How does a small protein grip a surface where greasy side chains lie among charges and polar backbone groups? Covering nonpolar atoms usually pays, but every polar group taken out of water needs a new partner. The site on this bacterial esterase poses that problem across strands, helices and loops, and the candidate is a 64-residue minibinder.

The target sequence is: MKSQVLICHAYKSSPTENWYQHTASVLCERGYDARVLELPAPTAPSEKDWVECIKKAHISSRVSFIGHSLGARAILAYINQYKVKTERVVLVACPMFWEGVIETRPPLRAYTERMQDLDYAQIKNLVDRFDILHSTDDPLLPPRNAYFLKEQFAEKANLMLLDNYGHFDVDSVPEIEKLFS

The starting binder is: RKVLFIDDGATLKDLEEMERFVREYMKKSDDEDREAFLKFLRRQLKENDKRRKKRKKKSKGKKV

Predicted starting complex, target first:
Amino acid sequence: MKSQVLICHAYKSSPTENWYQHTASVLCERGYDARVLELPAPTAPSEKDWVECIKKAHISSRVSFIGHSLGARAILAYINQYKVKTERVVLVACPMFWEGVIETRPPLRAYTERMQDLDYAQIKNLVDRFDILHSTDDPLLPPRNAYFLKEQFAEKANLMLLDNYGHFDVDSVPEIEKLFS
Amino acid sequence: RKVLFIDDGATLKDLEEMERFVREYMKKSDDEDREAFLKFLRRQLKENDKRRKKRKKKSKGKKV
Repeated sequence: MKSQVLICHAYKSSPTENWYQHTASVLCERGYDARVLELPAPTAPSEKDWVECIKKAHISSRVSFIGHSLGARAILAYINQYKVKTERVVLVACPMFWEGVIETRPPLRAYTERMQDLDYAQIKNLVDRFDILHSTDDPLLPPRNAYFLKEQFAEKANLMLLDNYGHFDVDSVPEIEKLFS
Repeated sequence: RKVLFIDDGATLKDLEEMERFVREYMKKSDDEDREAFLKFLRRQLKENDKRRKKRKKKSKGKKV
């Protein structure tokens, strides 16, 4: 069975933006079944709908995920809700604290009011490895979001503090590509 | 451009090689972010040392 890699875009984004398709293409060249999901209603998302979109796309017994921002949250929610055994989870600029984010973004506030509580210990047991990427100059999310994730997943997680990637609205992230051989 | 890896295997040698990254980040950060980073880093290095020592004891077959 081919190893599946599902890539989940950010709030207000789409599969053709940023680094998503390039990353999927590189992974496909290496033999992965990699694809970027088109998550529903990206400007007014719901966790339930994003989780169900991931569930429908997940068809392999061997799966890894790459999530950007809100997409990374949706991946954690999917794993938490359906108890999904996972090889690797890559969390790129993943929001764990919402101060300064939701005050000016009503659709995200609505999302956070309906989010499930995550059982980090359960998620840690279900996932073989986490890679946490965060840029020190992210204008939206301070790096302490990534510190929290590293502390929850501890020895299963590698934290990459990067420079000059902002909120990862960039055309490629070689550091992600290098995680999949 | 630069990356700081914080994983279970990180050592003081790795951090010394990344010294310029740490110094540049400390210069850019405000007091709150700097304090959070240093506290986090100290905890990670302590936990890595503890795990490394436990692994060495375990892999050497315990003192039988």

All structures here are computer models, and the binding outcomes are predictions drawn from them, not measurements. Each round makes one mutation in the binder and compares it with the incumbent, the best design so far.

The binder's R43, in its second helix, forms a salt bridge with the target's E151. What does R43A do? It is predicted to weaken binding, so the starting design stays. The variant has no reliable modeled placement, plausibly because alanine cannot supply the charge pairing.

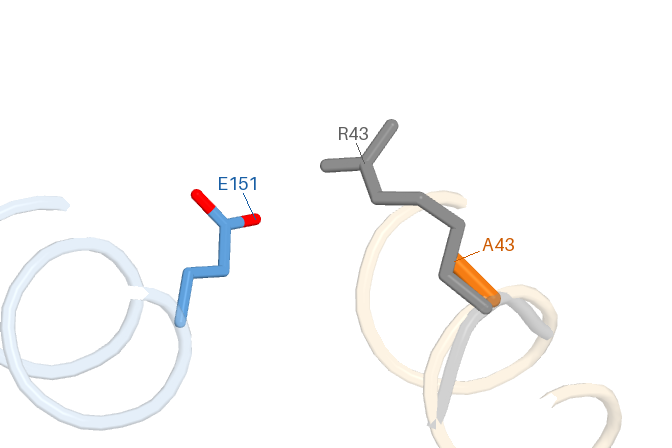
R43A beside target E151, with the old side chain gray, the new one orange and target residues blue. The close-ups each come from a single predicted structure, whose polar contacts are dashed; the text follows the consensus of the predictions, so the two can differ.

Next along that helix, Q44 rests against the target's K150. How does Q44D fare? It comes out ahead in the prediction and becomes the incumbent. D44 forms a salt bridge with K150, the likely source of the gain, while binder K2 and Y25 pick up backbone hydrogen bonds to the target.

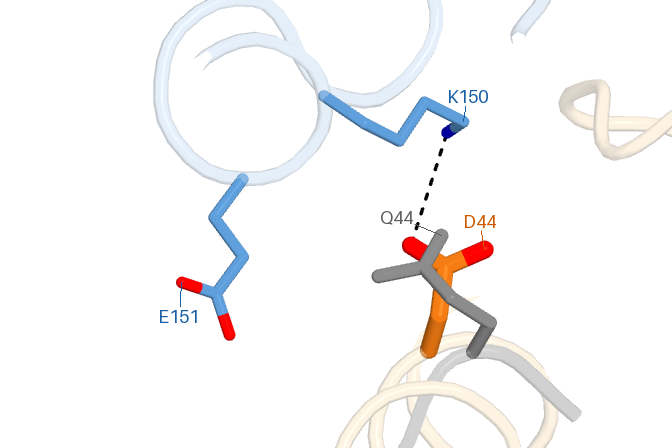
Q44D with target K150 and E151.

K28, in a binder loop, makes no lasting contact with the target. What follows from K28I? The mutation is predicted to be very damaging, and the model cannot settle on a complex. The contacts do not explain this, though a branched, greasy residue may suit the loop poorly.

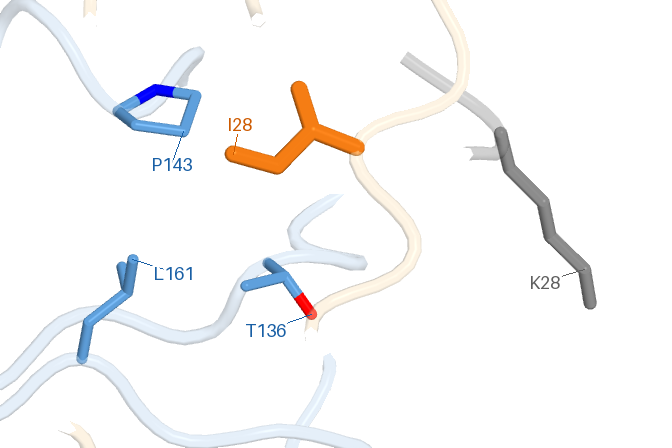
K28I, overlaid on the earlier design's pose, near target T136, P143 and L161.

Just past the binder's strand, D7 lies against the target's N158. What if D7N removes its charge? This is predicted to strengthen binding greatly and is carried forward. N7 keeps the contact and adds a hydrogen bond to N158, while binder L4 gains contact with target L161. An amide can donate as well as accept hydrogen bonds, which probably suits this neighbor.

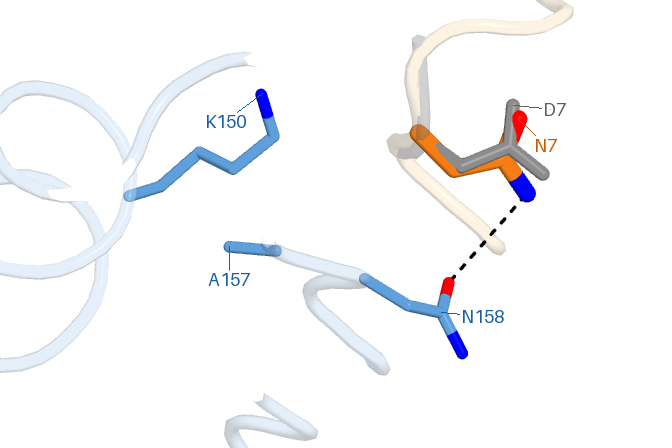
D7N with target K150, A157 and N158.

The binder's loop residue M26 leans on the target's T136 and P143. How does M26V compare? It comes out far behind in the prediction, with no dependable pose. Valine may be too short and rigid to fill the space that methionine reaches.

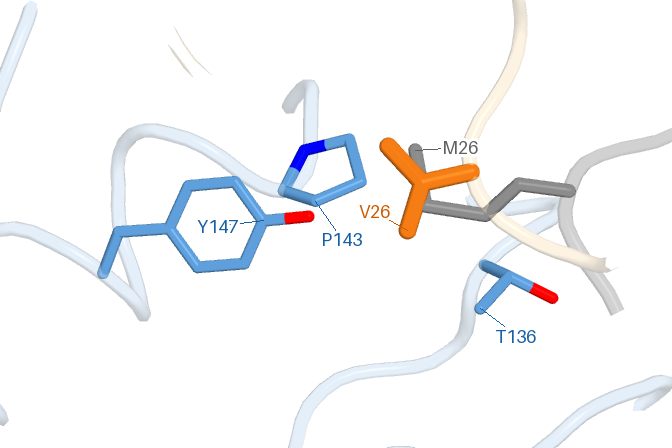
M26V with target T136, P143 and Y147.

On the binder's strand, V3 touches the target's M160, L162 and E175. What is the effect of V3E? Predicted binding weakens sharply. E3 gives up those contacts and sits near the like charge of E175, so repulsion probably compounds the loss of nonpolar packing.

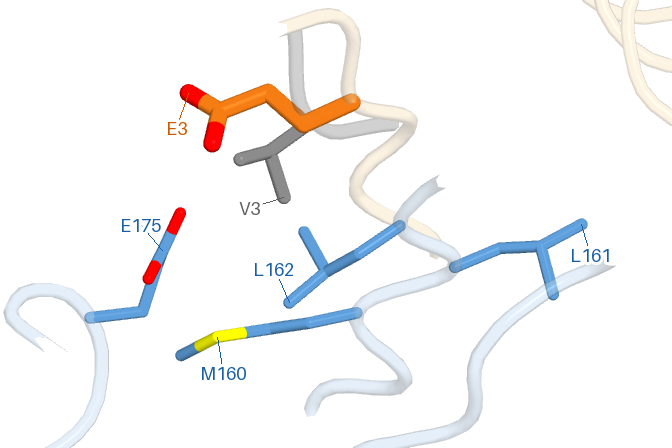
V3E with target M160, L161, L162 and E175.

F21, in the binder's first helix, only grazes the target's L161. What does F21W change? It is predicted to be tolerated, with no real gain, and the incumbent stands. W21 finds no consistent partner on the target, so the larger ring seems to add nothing.

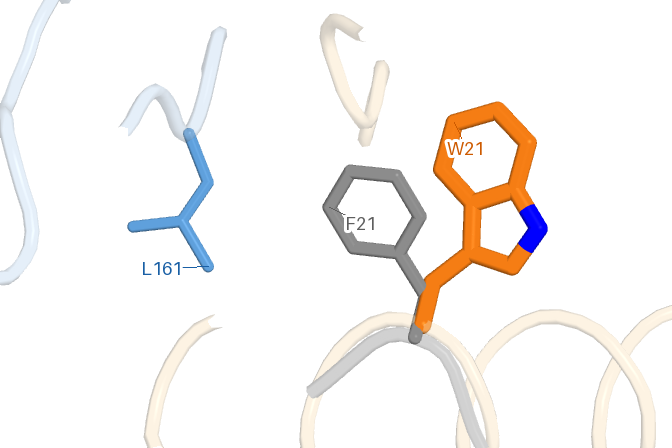
F21W near target L161.

From the binder's second helix, F40 nestles among the target's Y147, K150, E151 and L159. Where does F40N leave the design? Far behind in the prediction, and without a trustworthy docked arrangement. A small amide presumably cannot replace a ring that covers both nonpolar residues and the carbon stems of charged ones.

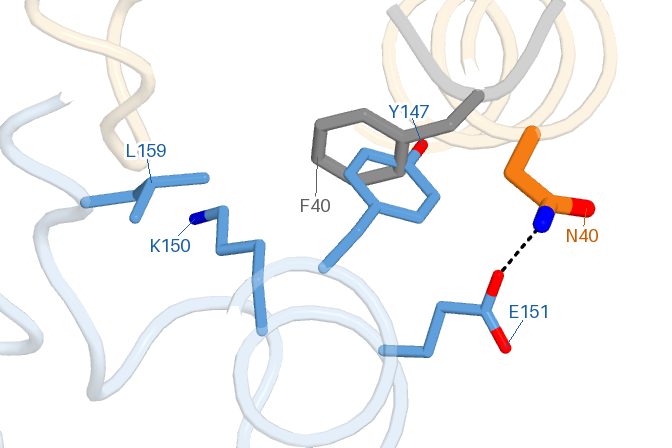
F40N with target Y147, K150, E151 and L159.

The binder's S29, in a loop, just brushes the target's T136. What comes of S29Y? It is predicted to be advantageous and joins the incumbent. Y29 spreads over target T136, D137, D138 and P143, and hydrogen-bonds to the backbone of S135 and D138. Tyrosine's reach and polar tip appear to fit this loop. Elsewhere, binder F21 settles against target T136 and L161, while V3 loses some contacts.

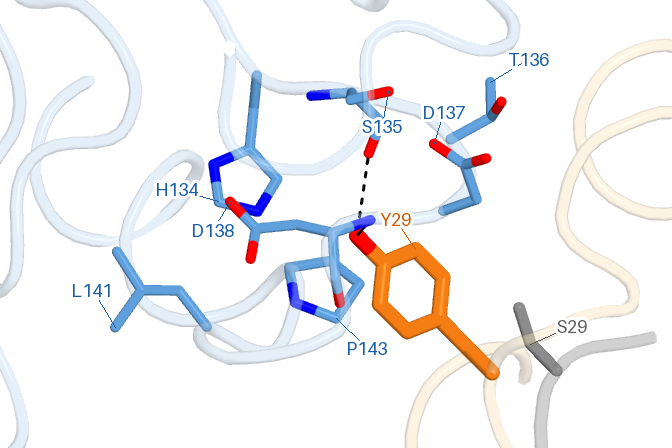
S29Y with target S135, T136, D137, D138 and P143.

D33, in the binder's second helix, contacts the target's P143. What does the extra methylene of D33E do? The mutation is predicted to weaken binding. E33 forms a salt bridge with target R144, but the P143 contact goes, as do those of binder Y29 with D138 and binder F37 with L159. An exposed ion pair apparently does not repay the lost packing.

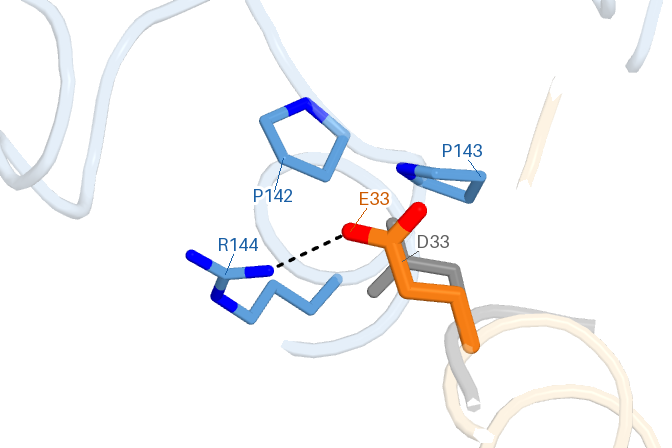
D33E with target P142, P143 and R144.

The binder's I6 pairs backbone to backbone with the target's L159 and also presses against it. How does I6V perform? It is predicted to be severely damaging. V6 keeps both interactions, and only the contact between binder Y29 and target D137 disappears. That hardly explains so large a drop, though the missing carbon may loosen the packing.

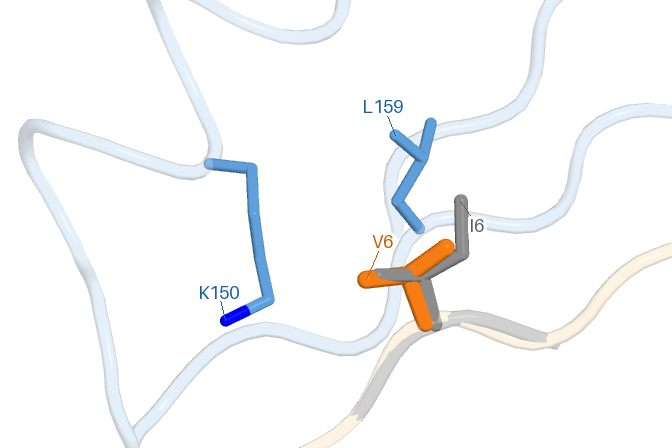
I6V with target K150 and L159.

R51, in the binder's second helix, touches the target's E155 and lies near the like-charged K150. What happens with R51K? It falls far behind in the prediction, and its position on the target becomes uncertain. Since the charge is unchanged, arginine's length or flat guanidinium group may be what matters.

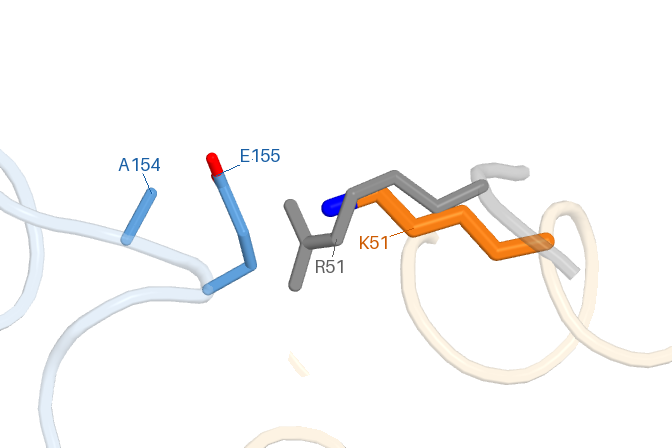
R51K with target A154 and E155.

The binder's Y29 covers the target loop and bonds to the backbone of S135 and D138. What does Y29F, which deletes only the hydroxyl, do? It is predicted to weaken binding greatly. F29 touches target T136, P142 and P143 but loses the hydrogen bonds and its contacts with D137 and D138. With the serine result, this suggests that the position needs a hydroxyl held out on a long side chain.

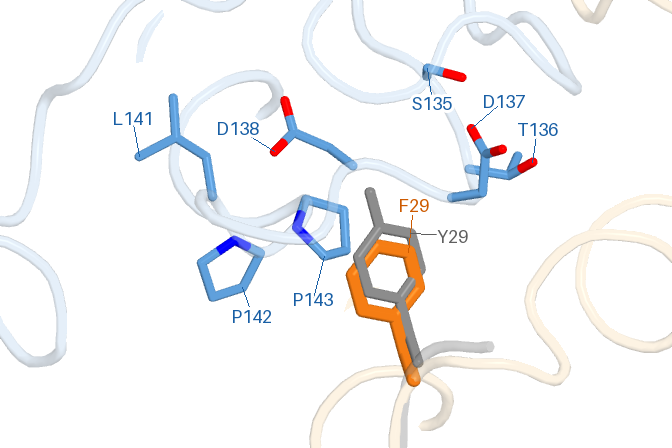
Y29F with target S135, T136, D138, P142 and P143.

Back at the binder's I6, which pairs with and rests on target L159, what does I6Q bring? The predicted damage is large, and no convincing complex emerges. With both a smaller and a polar replacement falling short, isoleucine's particular nonpolar shape seems to be important.

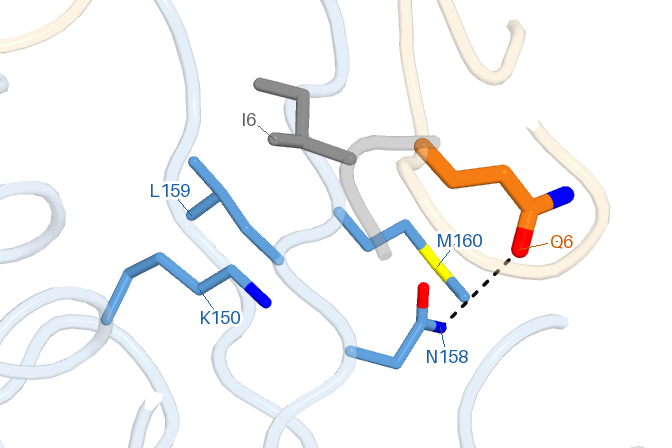
I6Q with target K150, N158, L159 and M160.

Y25, in the binder's first helix, lies against the target's T136 and D163, with a backbone hydrogen bond to T136. How does Y25D turn out? It is predicted to be highly damaging, leaving the binding mode unresolved. Aspartate removes the ring and would bring negative charge near D163, and either could be responsible.

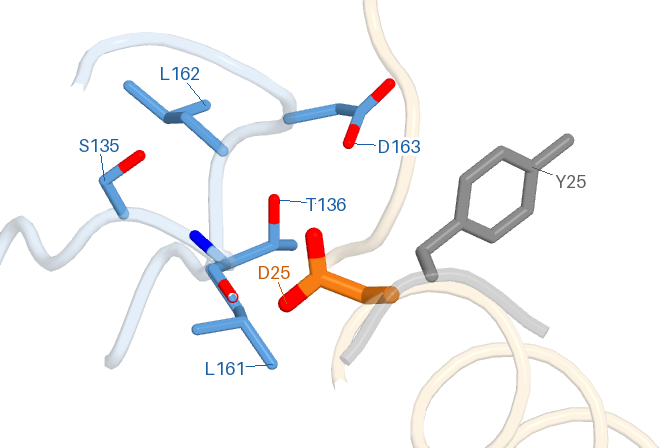
Y25D, overlaid on the earlier design's pose, near target S135, T136, L161, L162 and D163.

And what of Y25H, at the same position against target T136 and D163? It comes out about level in the prediction, so tyrosine stays. H25 preserves those interactions and adds a hydrogen bond to D163. Taken together, the variants suggest that a ring without negative charge is enough here.

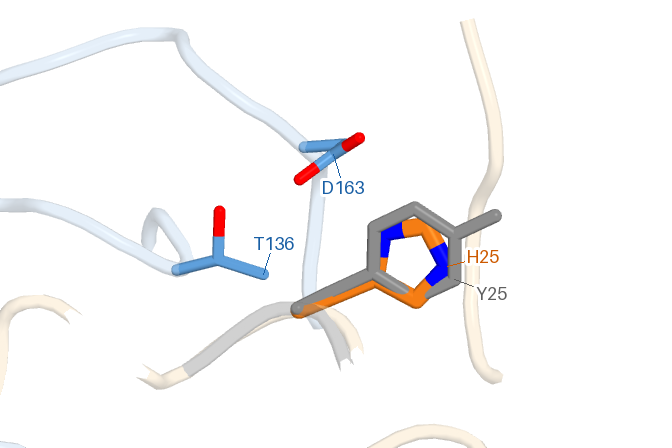
Y25H with target T136 and D163.

In the incumbent's strand, F5 sits against the target's M160. What is the result of F5G? Predicted binding is much weaker, and the model offers no firm placement. Glycine removes the side-chain contact and makes the backbone more flexible, which could undermine the strand pairing.

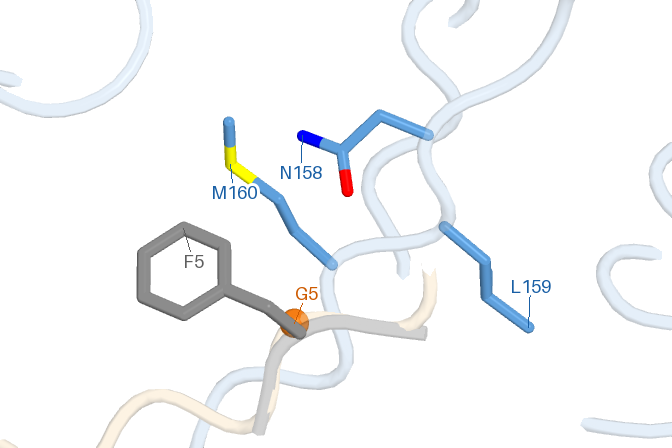
F5G with target N158, L159 and M160.

The binder's F21 now touches the target's T136 and L161. How does F21M fare? It comes out far behind in the prediction. M21 has no persistent target contact, and binder Y25 stops resting on T136 and D163. Tryptophan also lacked contact yet was tolerated in an earlier incumbent, so an aromatic ring here may serve mainly to support the binder's own shape.

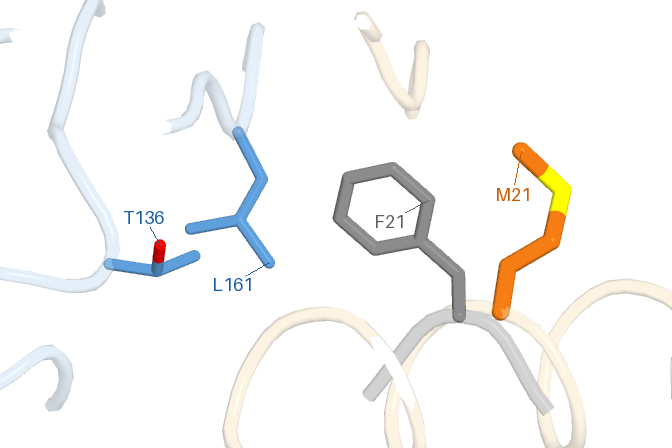
F21M with target T136 and L161.

The best design combines Q44D, D7N and S29Y. It comes out far ahead of the start in the prediction, and its interface is modeled with confidence.

Its sequence is: RKVLFINDGATLKDLEEMERFVREYMKKYDDEDREAFLKFLRRDLKENDKRRKKRKKKSKGKKV

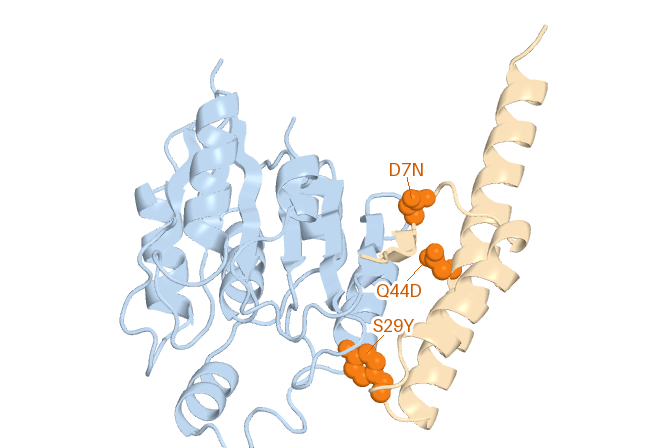
The final complex, with the target pale blue, the binder pale orange and side chains that differ from the start as orange spheres.

What, then, does this target want? The predictions favor a binder strand that pairs with the backbone of target L159 and L161 and presents nonpolar side chains: valine at 3, leucine at 4, phenylalanine at 5 and isoleucine at 6, followed by a neutral amide at 7. Around the target's T136 loop, they favor an aromatic residue at binder position 21, tyrosine or histidine at 25, methionine at 26, lysine at 28 and tyrosine, hydroxyl included, at 29. On the second helix, F37 and F40 cover target Y147 and L159, R43 and D44 complement target E151 and K150, and the original D33 and R51 are preferred to their close relatives.

The predictions disfavor acidic residues facing target E175 or D163, smaller or polar replacements at the nonpolar contacts, and a salt bridge bought at the cost of packing. Even conservative mutations can be costly in these models.